The target is the ribonuclease VapC from Mycobacteriaceae.

Target sequence: MLDASAAVSALLNDGPARRLLVAEPIHVPHVADVEVVSVLRRQVAAGLLGTEEARQALDIWRRLGLIRYAAGPLLERVWELRSAVTPYDAMYVALAENLDCALVTADVRLSGANGPRCTITVVPR

Starting nanobody, numbered sequentially along the chain: EVQLLESGGGEVQPGGSLRLSCAASGFTLSDYGMSWYRQAPGKQREWVSTIYSEDIKNYAESVKGRFTISRDNAKNTLYLQMSSLRAEDTAVYYCAKDKYPDESSSDDGYEYWGQGTLVTVKP

Co-folded model of the target and the binder:
């Protein structure tokens, strides 16, 4: 399972996150769609990514066979995690725990959190 | 203009303690995720700790139980209390401000880095 940071890394770069994205069906919470757009928008605003490259990345994301999950069933666990991770990170953690799978992230800071019960794998941006 | 100024570094014996400070100006520190990173000579920059709120503080495994991140919102200052210091903690320590104030799961990089403060733990 990928969070938004790993998903964007997979969309933009040839590396470990991309290999996961193309190898197997990827499970995400519905909020991932909004967060992927937000990351791409910020990278364009920062001059790190061209507008056309961002549009192509979004087109790829839209066409992927992702399995999306509603937030409602996860909210109790998100609340339990409130002192360990931000609610945005907790959504991905709660889903990974529910599916009994690893959470793949490009944010090393998530690996330091004490509350998650899933394996957290850090990949390069 | 955003500025971050680290201080409090110095030379210390193994087992000793230091408190690093990062004075922030040009923004309200409590609105952003704030981090400490370190870089030893010849090594890549390494994440040390991040504070998102008084309840959400994360640490690299190598420093858990020895380092404490905190902030004083009245002074707009970030701190790193280091104890039980070891030779491998020798590095230049940097504070960093998250680029955006939201708590998104995405890491958008840092808007600003300080100049760094040197911590030397004698072998």
């Amino acid at each position: 399972m990928l969070d938004a940071s790993a998903a964007v890394s997979a969309l933009l770069n040839d590396g470990p996150a991309r290999r996961l994205l193309v190898a197997e069906p990827i499970h995400v919470p519905h909020v991932a769609d909004v967060e992927v757009v937000s990351v791409l928008r910020r990278q364009v605003a920062a001059g790190l990514l061209g507008t056309e490259e961002a549009r192509q990345a979004l087109d790829i994301w839209r066409r992927l066979g992702l399995i999306r999950y509603a937030a409602g069933p996860l909210l109790e666990r998100v609340w339990e995690l409130r002192s360990a991770v931000t609610p945005y990170d907790a959504m991905y953690v709660a889903l990974a725990e529910n599916l009994d799978c690893a959470l793949v992230t490009a944010d090393v800071r998530l690996s330091g959190a004490n509350g998650p019960r899933c394996t957290i794998t850090v990949v390069p941006r | 203009e955003v500025q971050l100024l680290e201080s409090g570094g110095g030379e210390v014996q193994p087992g000793g303690s230091l408190r690093l400070s990062c004075a922030a100006s040009g923004f309200t520190l409590s609105d952003y995720g704030m981090s400490w990173y370190r870089q030893a000579p010849g090594k890549q920059r390494e994440w040390v700790s991040t504070i998102y709120s008084e309840d959400i503080k994360n640490y690299a495994e190598s420093v858990k139980g020895r380092f404490t991140i905190s902030r004083d919102n009245a002074k707009n200052t970030l701190y790193l209390q280091m104890s039980s210091l070891r030779a491998e903690d020798t590095a230049v320590y940097y504070c960093a401000k998250d680029k955006y104030p939201d708590e998104s799961s995405s890491d958008d990089g840092y808007e600003y880095w300080g100049q760094g403060t040197l911590v030397t733990v004698k072998p």

All structures and outcomes here are computed predictions, not laboratory measurements.

## Variant 1: E103V

The substitution E103V in the binder's CDR3 is predicted to be harmless but brings no gain, so the starting design stays. Glutamate and valine both rest against target T86, and valine adds a backbone hydrogen bond to it. The negative charge appears dispensable.

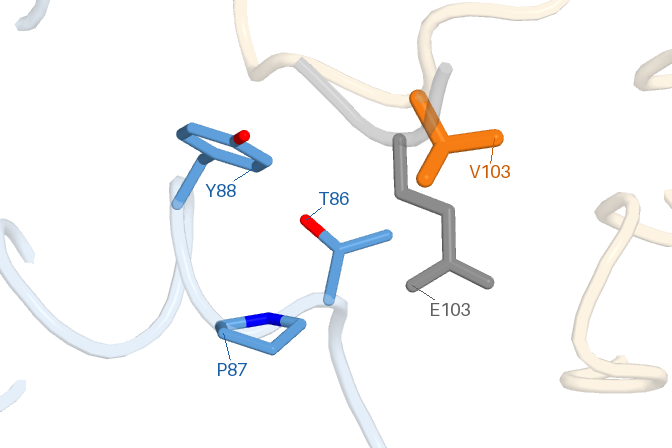
E103V beside target T86, P87 and Y88, with the old side chain gray, the new one orange and target residues blue. Throughout, dashed lines are the polar contacts of just the one model drawn; the text counts only contacts that most of the models share.

## Variant 2: T50E

With T50E in CDR2, predicted affinity falls sharply, and threonine is retained. Binder T50 lies against target R109, so glutamate might seem a natural partner, yet the variant has no reliable bound position. Perhaps this spot has room only for a compact side chain.

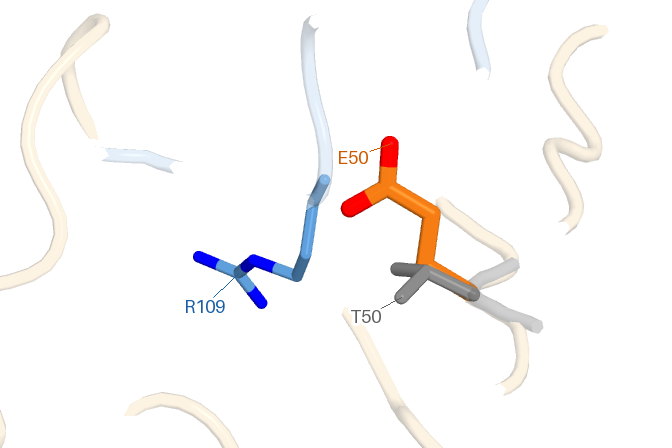
T50E with target R109.

## Variant 3: Y100F

Y100F in CDR3 is computed to be favorable and gives the best design so far. Either ring lies against target R42, so the tyrosine hydroxyl seems unnecessary. Binder D108 stops packing against R42 but keeps its salt bridge. These contacts do not explain the gain.

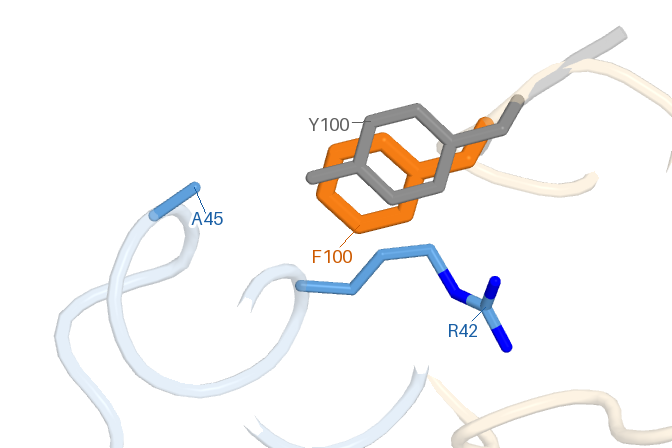
Y100F near target R42 and A45.

## Variant 4: Y59K, K99F and D108W

Combining Y59K in CDR2 with K99F and D108W in CDR3 is predicted to be harmful, and none is kept. Position 59 still only grazes target G112, while position 99 loses its contact with target A46. Tryptophan trades the salt bridge to target R42 for contacts with target residues 106–109 and R125. Elsewhere, binder E111 gains a salt bridge, but K64 and S105 each lose a hydrogen bond. No single substitution can be blamed.

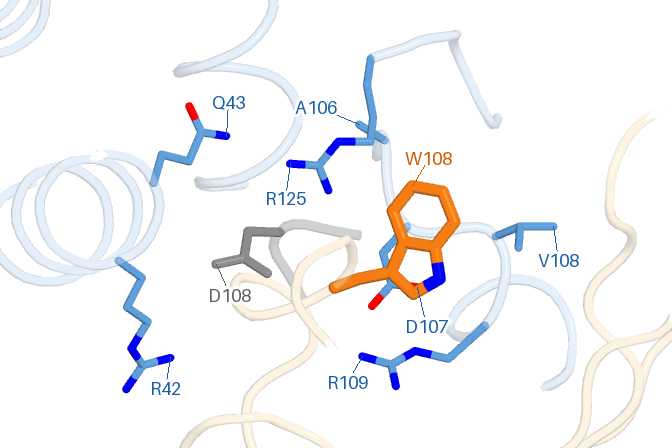
D108W among target R42, Q43, residues 106–109 and R125.

## Variant 5: D55G, S104G and D107G

D55G in CDR2, with S104G and D107G in CDR3, leaves predicted affinity about level and is not carried forward. Position 55 has no lasting target contact either way, and position 104 loses a hydrogen bond to target R42. Removing binder D107 costs salt bridges to target R109 and R125, but also takes a negative charge away from the target's own D107. That relief, plus a new bridge from binder E111 to target R109, may offset the losses.

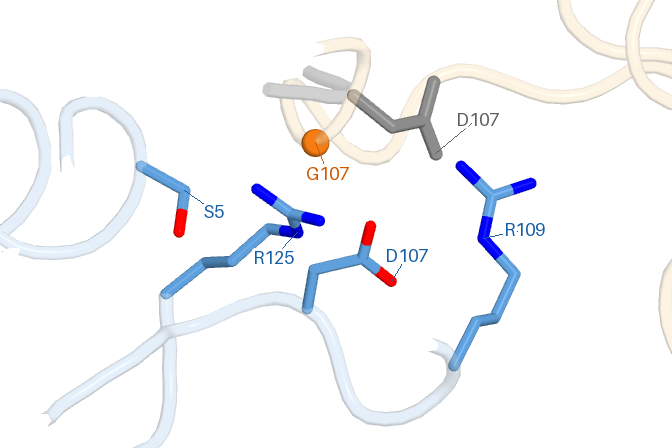
Binder D107G with target S5, D107, R109 and R125.

## Variant 6: S104G

Alone, S104G is computed to be neutral, so the Y100F design stands. Glycine gives up the hydrogen bond to target R42, and neighboring binder S105 loses its packing against target Y88, D89 and Y92. These contacts apparently contribute little on balance.

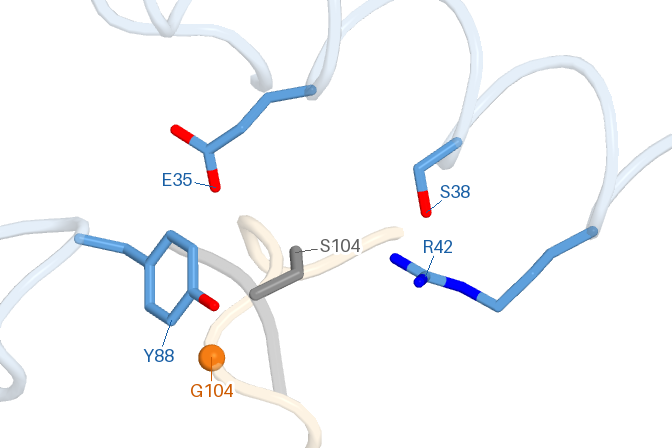
S104G near target E35, S38, R42 and Y88.

## Variant 7: E103M

E103M comes out far behind in the prediction and is dropped. In this background, both glutamate and methionine merely brush target Y88, leaving the loss unexplained. The earlier tolerance of valine does not extend to every hydrophobic residue.

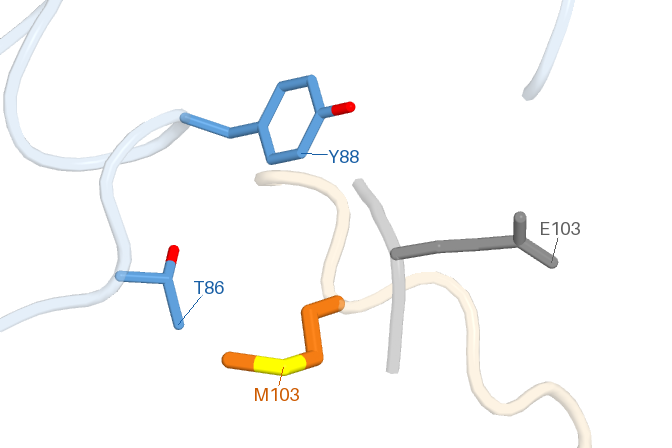
E103M beside target T86 and Y88.

## Variant 8: S106Y and G109Q

With S106Y and G109Q in CDR3, predicted affinity decreases, and neither is kept. Binder S106 sits against target A4 and S5 and hydrogen bonds to the S5 backbone. Tyrosine also reaches target V39 but loses that bond, while binder position 109 stays in slight contact with target R125. A small polar residue may fit position 106 better, although the two effects cannot be separated.

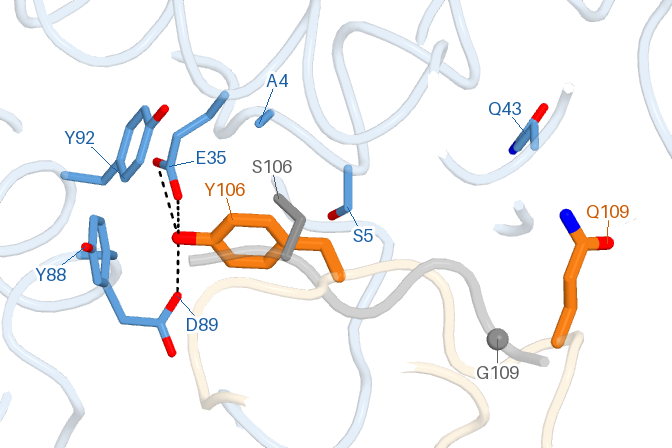
S106Y and G109Q with target residues including A4, S5, E35 and Y88.

## Variant 9: G33A and Y110L

G33A in CDR1 and Y110L in CDR3 are together predicted to be helpful, and both join Y100F in the best design so far. Alanine just reaches target R109, where glycine makes no steady contact. Tyrosine lies against target Q43 and L48, whereas leucine meets target R42, whose hydrocarbon stem can suit a nonpolar neighbor. Hydrogen bonding to target E35 also passes from binder S105 to S106, and S105 bonds to target S38. Credit belongs to the pair.

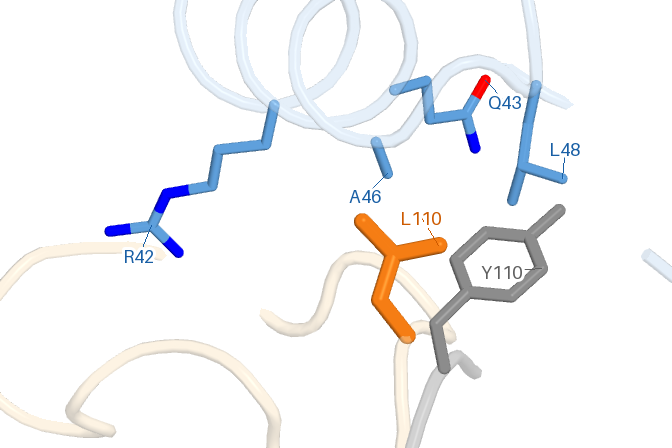
Y110L among target R42, Q43, A46 and L48.

## Variant 10: D108E

D108E in CDR3 is computed to be strongly unfavorable, so aspartate stays. Aspartate packs against target R42 and forms a salt bridge with it, while glutamate instead lies against target R125. Binder S106 also loses its hydrogen bonds to target E35. The charge is unchanged, suggesting that side chain length matters here.

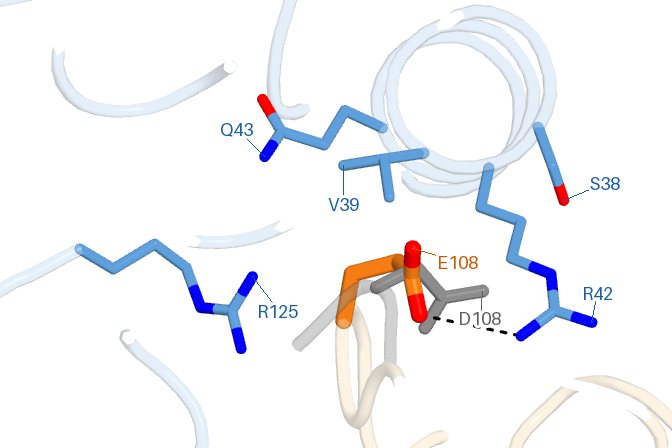
D108E with target S38, V39, R42, Q43 and R125.

## Variant 11: Y59L and E111R

When Y59L in CDR2 accompanies E111R in CDR3, predicted affinity falls steeply, and both are discarded. No dependable complex emerges. Binder Y59 only skims target G112, but E111 forms a salt bridge with target R109. Replacing that attraction with repulsion between arginines is a plausible cause, though Y59L may contribute.

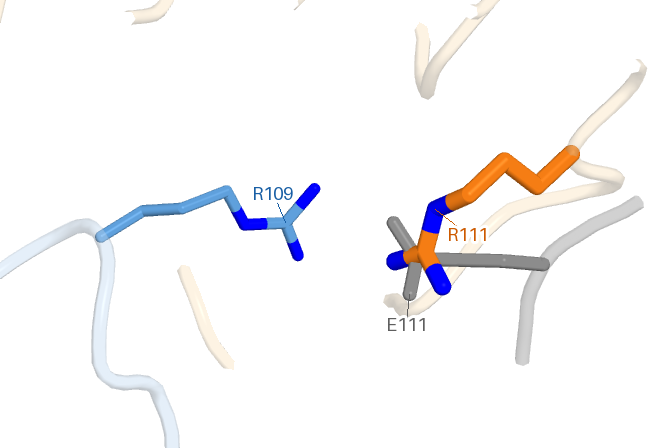
E111R with target R109.

## Variant 12: I56E, D98G and F100D

I56E in CDR2, with D98G and F100D in CDR3, is predicted to be very harmful and is set aside. The binder can no longer be placed with confidence. The substitutions remove a nonpolar contact with target S83, A84 and V85 (I56), a salt bridge to target R109 (D98), and a ring against target R42 (F100). Any of these losses could matter.

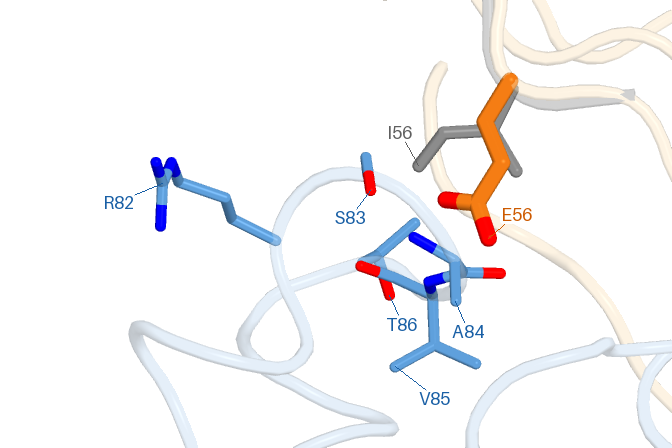
I56E, laid onto the earlier design's pose, beside target residues R82 through T86.

## Variant 13: D108L

D108L comes out behind in the prediction and is not kept. Leucine touches target S5, V8, V39 and R125 but forfeits the salt bridge to target R42, and binder S105 and S106 each lose a hydrogen bond. Tryptophan and glutamate also lose this bridge, suggesting that new packing elsewhere is a poor replacement for it.

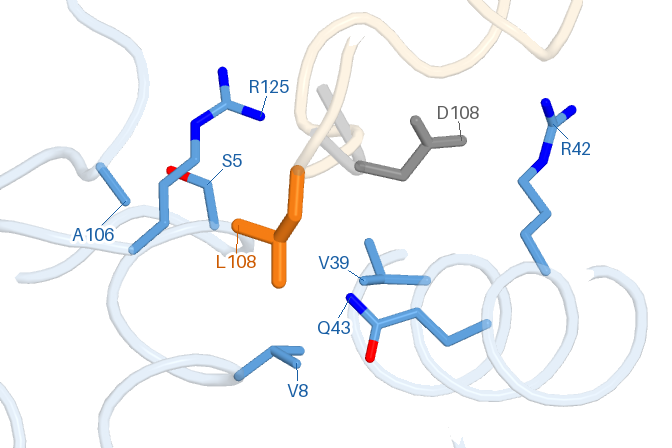
D108L with target residues including S5, V8, V39, R42 and R125.

## Variant 14: S53A, D55G and S104G

With S53A and D55G in CDR2 and S104G in CDR3, predicted affinity rises, and all three enter the best design so far. Positions 53 and 55 make no steady target contact before or after, and position 104 remains marginal. Binder S106 gains packing against target E35, while S105 loses its bond to target S38. An effect on loop shape is possible, but the contacts give no clear explanation. Only S53A is previously untried, yet the changed background prevents crediting it alone.

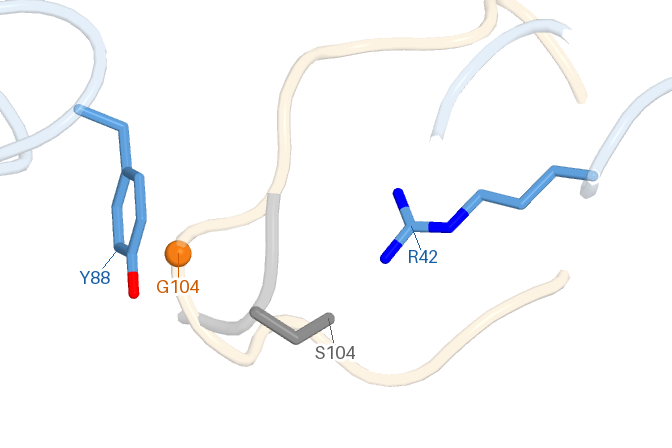
S104G near target R42 and Y88.

## Variant 15: S106R

S106R in CDR3 is computed to be unfavorable, so serine stays. Serine hydrogen bonds to target E35 and, through its backbone, to target R42. Arginine loses both bonds and only grazes target R42, T86 and R109, while binder D108 loses packing against R42. As with tyrosine, bulk may be the difficulty, here compounded by positive charge near target arginines.

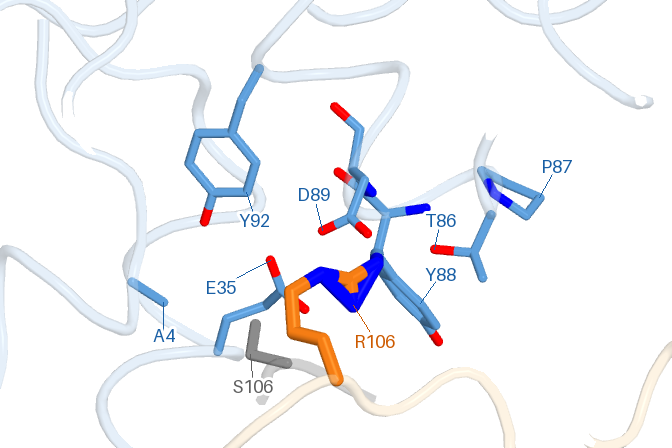
S106R with target residues including E35, T86, Y88 and D89.

## The resulting design

Variant 14 is the overall best, carrying G33A, S53A, D55G, Y100F, S104G and Y110L. It comes out far ahead of the starting design in the prediction, with moderate confidence in its modelled interface.

Final sequence: EVQLLESGGGEVQPGGSLRLSCAASGFTLSDYAMSWYRQAPGKQREWVSTIYAEGIKNYAESVKGRFTISRDNAKNTLYLQMSSLRAEDTAVYYCAKDKFPDEGSSDDGLEYWGQGTLVTVKP

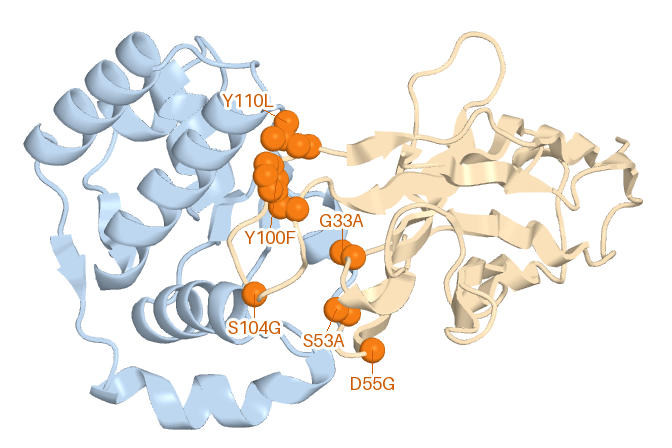
The final complex, with the target pale blue, the binder pale orange and side chains that differ from the start as orange spheres.

The predictions favor a binder that surrounds two target arginines with well-placed acids and packing groups. Target R42 pairs with the short aspartate at binder position 108, flanked by nonpolar F100 and L110. Target R109 pairs with binder D98 and E111 and rests against framework W47 and compact T50. Binder D107 also bridges to it but appears less essential.

Around these centers, the modelled interface uses a small hydrogen-bonding residue, binder S106, at target E35, and nonpolar I56 against target residues 83–85. Binder N58 and K64 hydrogen bond to the target backbone at R109 and G112, although they, like W47, are never varied.

The predictions argue against replacing binder D108, even with glutamate, and against bulk at 106, glutamate at 50 or methionine at 103. Combined substitutions also caution against reversing the charge at 111, removing it at 98, or putting acids at 56 and 100. On this target, a complementary charge appears to help only where the side chain also fits.